# Substitutions in a nanobody against a SnoaL-like protein

The target is a SnoaL-like domain-containing protein from Actinomycetes: MTSTIDLQNLDLTGDPDVQNDVFLAAFNSGDGAIFDSLYRDDAISNLSGGPLTGAERTAAIKAFLATGPTLKSTVKHAYSTSDTSLIIVDYDLVLSDEDGKRVRIQGTCTDVLRLGADGKWMMAIDRPVADSLPQPI

The starting binder is a 118-residue nanobody: EVQLVESGGGLVQPGRSLTLSCAASGFISDFKLVGWYRQAPGKQRELVAAIKDTIVHYADSVKGRFTISRDNAKNSIYLQMNSLRPEDTALYYCAAMKTVSPMGRLYWGQGTQVTVSS

Here is the predicted structure of the unmutated complex.
Amino acid sequence: MTSTIDLQNLDLTGDPDVQNDVFLAAFNSGDGAIFDSLYRDDAISNLSGGPLTGAERTAAIKAFLATGPTLKSTVKHAYSTSDTSLIIVDYDLVLSDEDGKRVRIQGTCTDVLRLGADGKWMMAIDRPVADSLPQPI
Amino acid sequence: EVQLVESGGGLVQPGRSLTLSCAASGFISDFKLVGWYRQAPGKQRELVAAIKDTIVHYADSVKGRFTISRDNAKNSIYLQMNSLRPEDTALYYCAAMKTVSPMGRLYWGQGTQVTVSS
Repeated sequence: MTSTIDLQNLDLTGDPDVQNDVFLAAFNSGDGAIFDSLYRDDAISNLSGGPLTGAERTAAIKAFLATGPTLKSTVKHAYSTSDTSLIIVDYDLVLSDEDGKRVRIQGTCTDVLRLGADGKWMMAIDRPVADSLPQPI
Repeated sequence: EVQLVESGGGLVQPGRSLTLSCAASGFISDFKLVGWYRQAPGKQRELVAAIKDTIVHYADSVKGRFTISRDNAKNSIYLQMNSLRPEDTALYYCAAMKTVSPMGRLYWGQGTQVTVSS
């Protein structure tokens, strides 16, 4: 039976396939607050190409998702301990450039998730890296 | 501020070769991902070739005929175009990305015209 991701009750869990599915659903909602809610307060995001934390991270995530990008991703490698998960995903991102034209960006993202004392898994570090120049579509 | 300036375009006969060059005003070594786009009249811009470290990508239409290279010491990116065809006629743009992330800024040149005509 296929499970449905409830955007009002996101649960990453320690399962890398669930982690990927939850991130995809939150990202593709287009709501930066929903997506940022998956991040620990002290999380570091490299989405912008350099490490962002705190309010700057939240603002960058909200601004990016407001542009209407869509994401596909596949887990290629997953490693975990009892309280730390590292997943490596191949991603395919479609977004609009500054002229409103659609482009595809393919790359690889390394995600580190941590299990908190409260029993919740959350994103601790992400590092998406483009593997090619934007491809007009 | 980094600027990219293309050169080497021109009018050539089918079957001939041409080398495009792209000079950077800053350090091209700061850019992890560099490449060439082209846009023919009435057509959508397309990615022709890109290089990240030692890994290269080519559009199917130019594989085997075009070669991209970079020379960090000369602060330059090159596109060697062999066996040129009329359908290669386009404005060719050099492009580079310093931060290789989904939100990374893409730097562009002004373009250099390549016309392949008998």

The site includes the target's loop around Leu47, helical Phe64, and a strand running through Pro128 into a tail bearing Leu133 and Pro134. Numbering is sequential along each chain, not by antibody convention. All structures and binding effects here are computed, not measured. Each variant is built from the best design so far, called the incumbent.

## 1. L106A

Q: Binder Leu106, in CDR3, rests against target Pro134. How does L106A fare against the starting design?

A: It is predicted to fare far worse. No reliable pose emerges, possibly because alanine is too short to cover the proline ring.

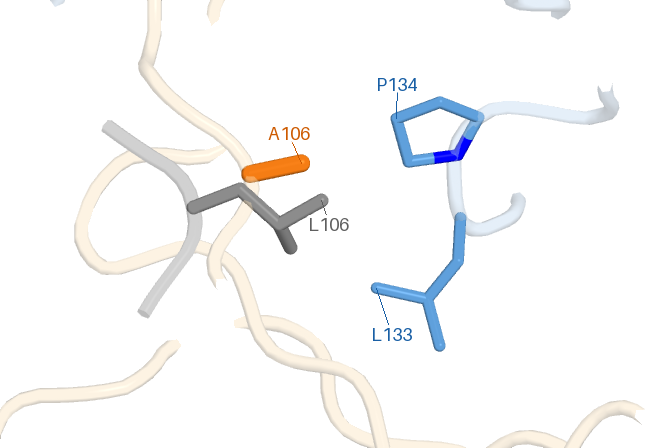
L106A near target Leu133 and Pro134, with the old side chain gray, the new one orange and target residues blue. Throughout, dashed lines are the polar contacts of just the one model drawn; the text goes by what most predictions agree on, which may be fewer bonds.

## 2. L106Y

Q: L106Y puts an aromatic ring in place of the same leucine at target Pro134. Is this variant predicted to be the better binder?

A: No, it is predicted worse. Tyrosine touches target Asp97 and Pro134, but framework contacts with target Leu133 and Pro136 are lost. Its bulk may unseat the tail.

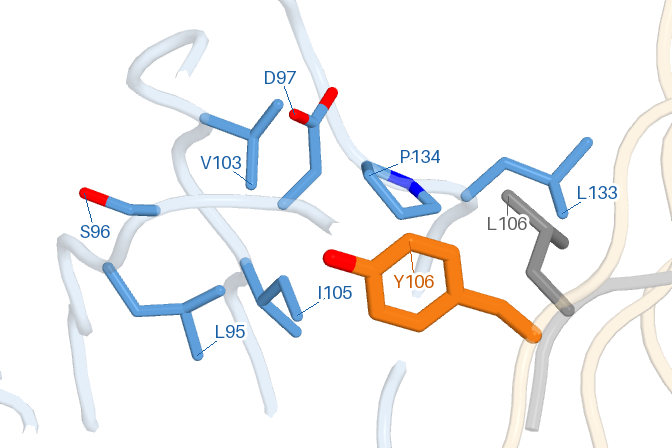
L106Y near target Asp97, Leu133 and Pro134.

## 3. K98R

Q: Binder Lys98, in CDR3, has no lasting target contact. Does K98R retain, exceed or fall short of the incumbent's binding?

A: It is predicted to exceed it, and K98R is carried forward. Arginine also lacks a lasting contact. Binder Pro102 gains target Ile105, while binder Gln44 leaves target Pro136 and binder Lys52 loses its salt bridge to target Asp131. These changes do not explain the gain.

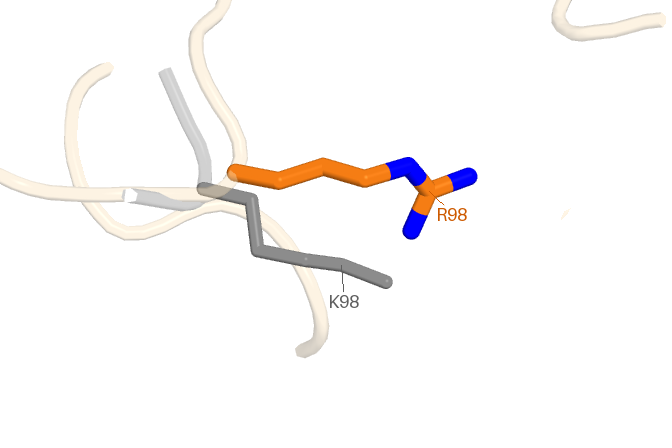
K98R, with no target residue near enough to draw.

## 4. S101R and P102T

Q: In CDR3, Ser101 hydrogen-bonds to the backbone of target Leu47 and Gly49, and Pro102 sits against target Tyr91, Leu93, Ile105 and Pro128. How does S101R with P102T fare?

A: It is predicted to fare worse. Arg101 and Thr102 form backbone hydrogen bonds with target Pro128 and Leu47, respectively, but binder Val100 loses target Val129 and Ala130. The loop probably rearranges, through either substitution or both.

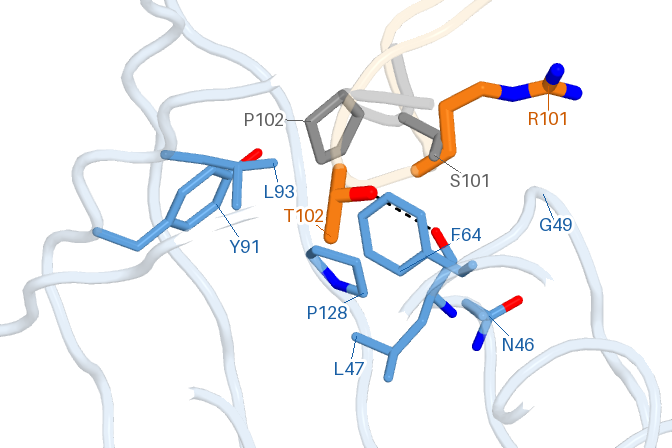
S101R and P102T near target Leu47, Gly49, Tyr91 and Pro128.

## 5. L33W and P102F

Q: Binder Leu33, in CDR1, touches target Ser132 and Leu133, while Pro102 occupies the hydrophobic patch around target Tyr91. Is L33W with P102F predicted to bind better?

A: No, it is predicted worse. Phe102 reaches further, adding target Phe27, Phe64 and Leu71 among others, but Trp33 moves to target Pro134 and the pose shifts. Together the large rings may displace the binder along the tail.

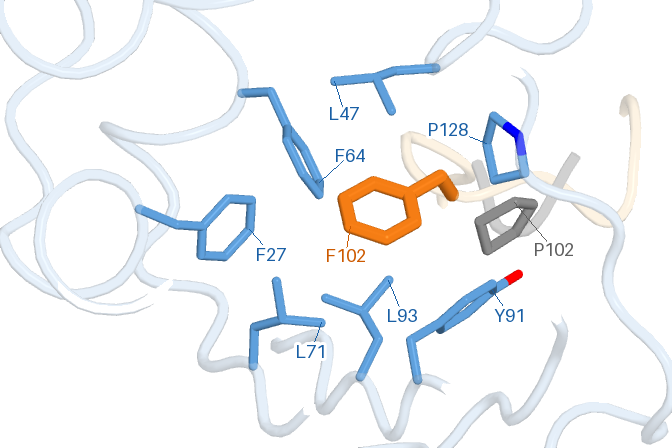
P102F near target Phe27, Phe64, Leu71 and Tyr91.

## 6. T99H and P102F

Q: Binder Thr99, in CDR3, grazes target Gly49, and Pro102 lies in the same hydrophobic patch. Does T99H with P102F retain, exceed or fall short of the incumbent's binding?

A: It is predicted to fall short. Phe102 again packs widely, and His99 takes over binder Val100's contacts with target Val129 and Ala130. This slip along the strand may outweigh the added packing, though neither substitution is tested alone.

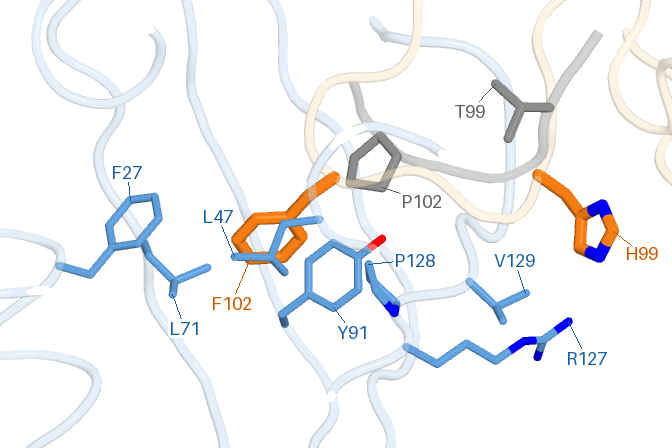
T99H and P102F near target Phe27, Leu47, Pro128 and Val129.

## 7. V34A and M103D

Q: Binder Val34, in CDR1, brushes target Leu133, and Met103, in CDR3, lies against target Leu47, Ser48 and Phe64. How does V34A with M103D fare?

A: It is predicted to fare worse. Ala34 keeps its faint contact, while Asp103 only skims target Phe64 and Leu95. A charge in this nonpolar spot is the likelier cause, although V34A may contribute.

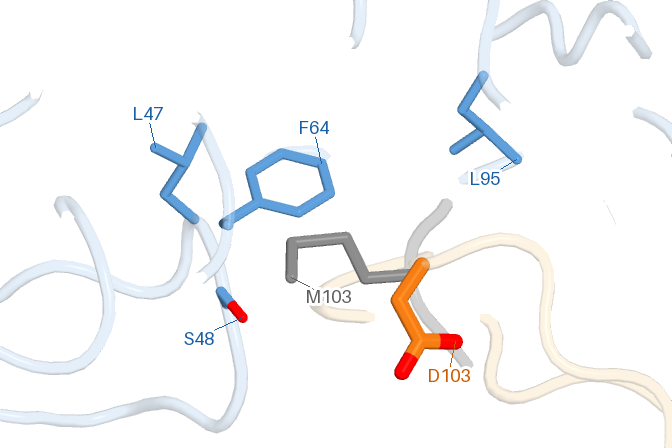
M103D near target Leu47, Ser48, Phe64 and Leu95.

## 8. M97L

Q: Binder Met97, in CDR3, supports target Leu133 and Pro134. Is M97L predicted to be the better binder?

A: No, it is predicted worse. Leu97 makes only glancing contact with target Ala130 and Leu133. Branched leucine probably lacks methionine's flexible reach.

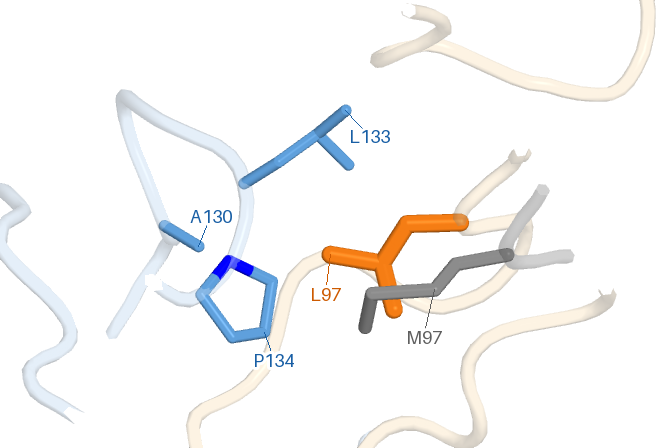
M97L near target Ala130, Leu133 and Pro134.

## 9. L106I

Q: L106I moves the branch point of the binder side chain touching target Pro134. Does it retain, exceed or fall short of the incumbent's binding?

A: It is predicted to fall short. Isoleucine still meets Pro134, but binder Pro102 loses target Ile105. Branching nearer the backbone may nudge this version of CDR3.

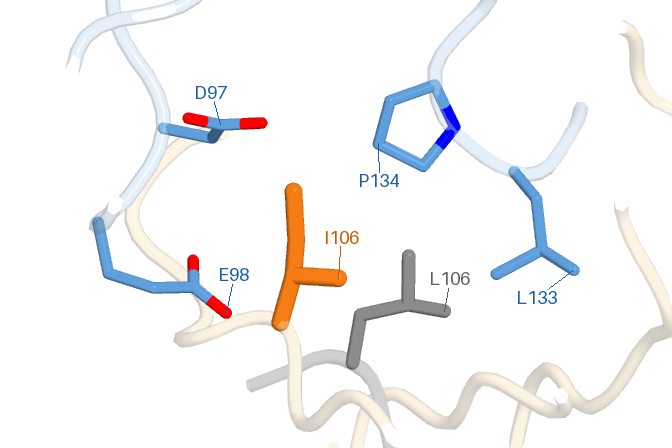
L106I near target Asp97, Glu98, Leu133 and Pro134.

## 10. L33N and L106N

Q: Binder Leu33 touches target Ser132 and Leu133, and binder Leu106 touches target Pro134. How does L33N with L106N fare?

A: It is predicted to fare far worse, with no dependable pose. Polar amides probably suit the tail's nonpolar side chains poorly, though the two effects cannot be separated.

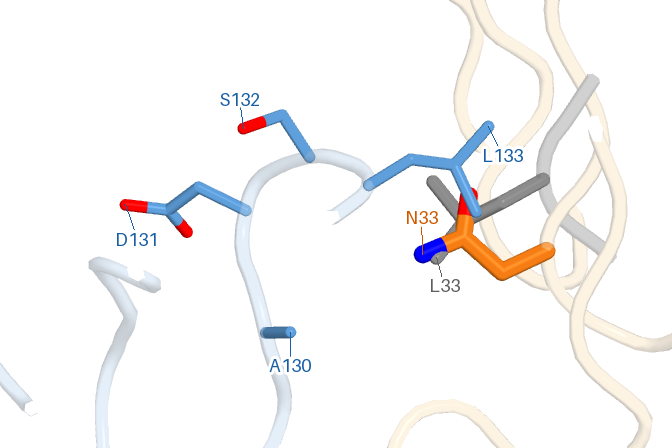
L33N near target Ala130, Asp131, Ser132 and Leu133.

## 11. V100D

Q: Binder Val100, in CDR3, touches target Val129 and shares a backbone hydrogen bond with target Ala130. Is V100D predicted to bind better?

A: Yes, it is predicted better and becomes the incumbent. Asp100 keeps both contacts. Binder Ser101 adds a hydrogen bond to the backbone of target Asn46, while binder Pro102 loses target Tyr91 and Leu93. Nearby target Arg127 might favor the negative charge, but no salt bridge appears.

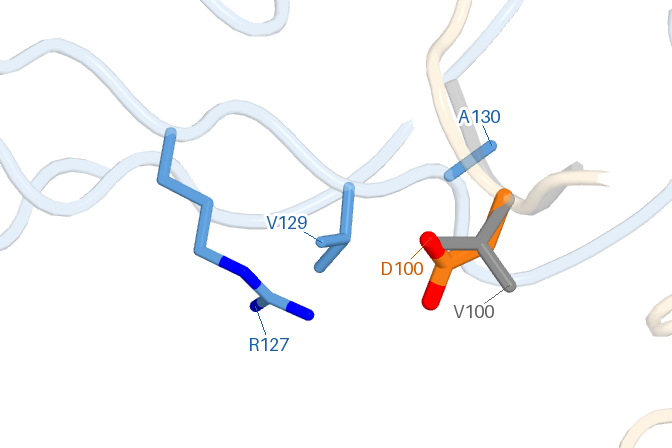
V100D near target Arg127, Val129 and Ala130.

## 12. L106I

Q: Binder Leu106 still rests on target Pro134. With Asp100 now in CDR3, does L106I retain, exceed or fall short of the incumbent's binding?

A: It is predicted to retain it, and leucine stays. The contacts are unchanged, suggesting that isoleucine's earlier cost depends on the surrounding loop.

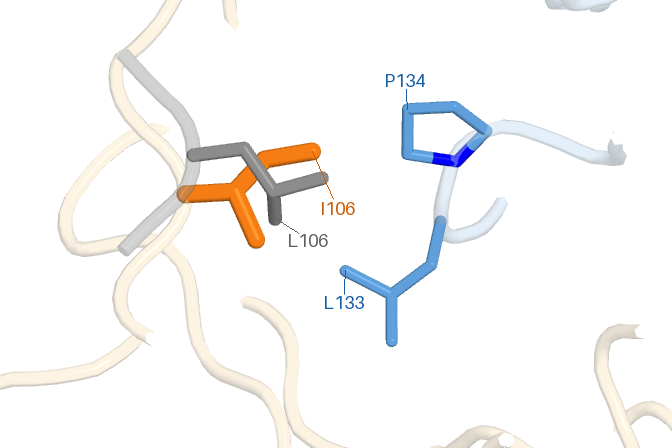
L106I near target Leu133 and Pro134.

## 13. L33I and M103L

Q: Binder Leu33 meets target Ser132 and Leu133, and binder Met103 meets target Leu47, Ser48, Phe64 and Leu95. How does L33I with M103L fare?

A: It is predicted to fare better, and both substitutions are kept. Ile33 adds target Ala130. Leu103 gives up target Leu95 but gains a backbone hydrogen bond with target Leu47. Either hydrophobic replacement may improve the fit.

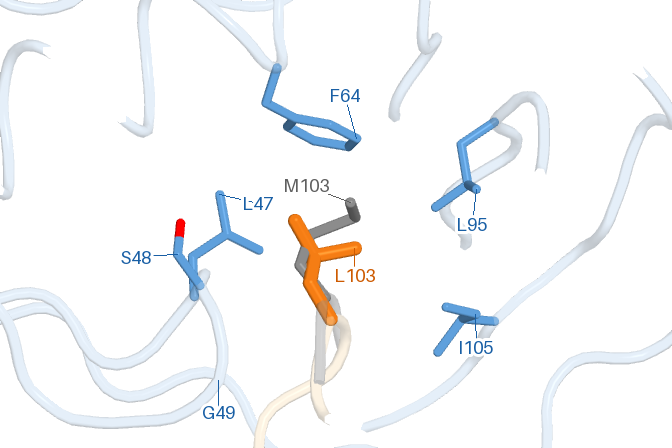
M103L near target Leu47, Ser48, Phe64 and Leu95.

## 14. K52F and S101V

Q: Binder Lys52, in CDR2, touches target Asp131 and hydrogen-bonds to the backbone of target Ala130. Binder Ser101 bonds to the backbone of target Asn46, Leu47, Gly49 and Gly50. Is K52F with S101V predicted to bind better?

A: No, it is predicted far worse and cannot be placed reliably. Neither new side chain can form those hydrogen bonds, a plausible cause at either position.

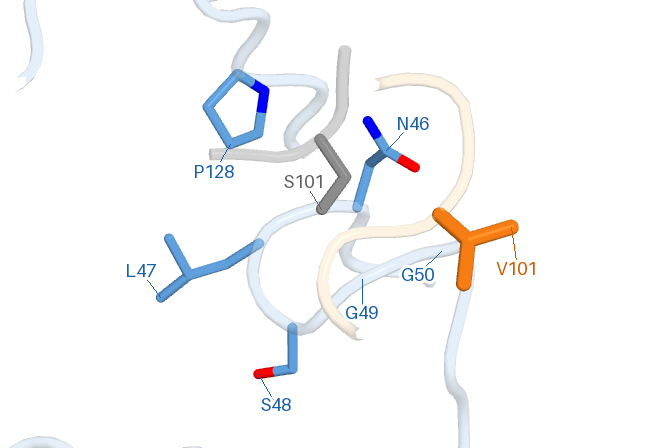
S101V, overlaid on the earlier design's pose, near target Asn46, Leu47, Gly49 and Gly50.

## 15. L103E

Q: Binder Leu103 nestles against target Leu47, Ser48 and Phe64. Does L103E retain, exceed or fall short of the incumbent's binding?

A: It is predicted to fall far short. Glu103 touches target Phe64 and Leu95 but loses the packing and backbone bond at target Leu47. Burying a carboxylate is probably costly here, consistent with the earlier aspartate variant.

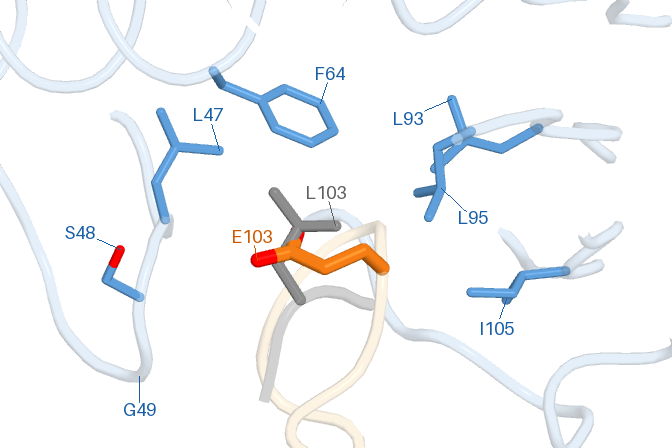
L103E near target Leu47, Phe64 and Leu95.

## 16. V34T

Q: Binder Val34 makes only light contact with target Leu133. How does V34T fare?

A: It is predicted to fare about equally, and valine stays. Threonine has a similar shape and the same marginal contact, so its hydroxyl probably matters little.

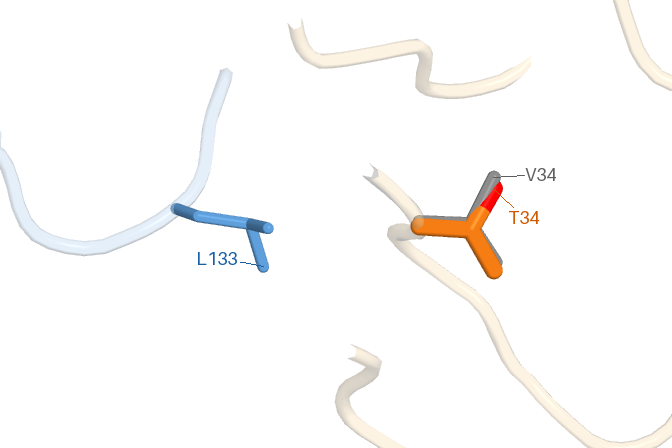
V34T near target Leu133.

## What this target wants

The best design carries L33I, K98R, V100D and M103L, and is predicted to bind far better than the start, with a confidently modelled interface.

Its sequence is: EVQLVESGGGLVQPGRSLTLSCAASGFISDFKIVGWYRQAPGKQRELVAAIKDTIVHYADSVKGRFTISRDNAKNSIYLQMNSLRPEDTALYYCAAMRTDSPLGRLYWGQGTQVTVSS

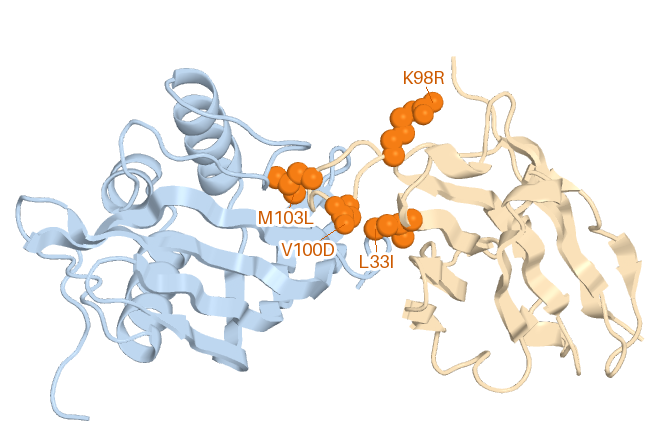
The final complex, with the target pale blue, the binder pale orange and substituted side chains as orange spheres.

The predictions favor a hydrophobic cradle for target Leu133 and Pro134, built from binder Ile33, Met97 and Leu106 with framework Tyr37, Leu47 and Ala50. They prefer methionine to leucine at binder position 97, and a leucine-sized aliphatic side chain at 106.

In CDR3, they favor Ser101 for hydrogen bonds to the target's loop, compact Pro102 against target Pro128, and nonpolar Leu103 beside target Leu47 and Phe64. Binder Lys52 and Asp100 hold the backbone of target Ala130, while binder Arg98 is favored without a steady contact.

They disfavor negative charge at binder position 103, and alanine or tyrosine at 106. Paired substitutions also caution against large rings at 33 and 102, amides at 33 and 106, and removing the hydrogen-bond donors at 52 and 101.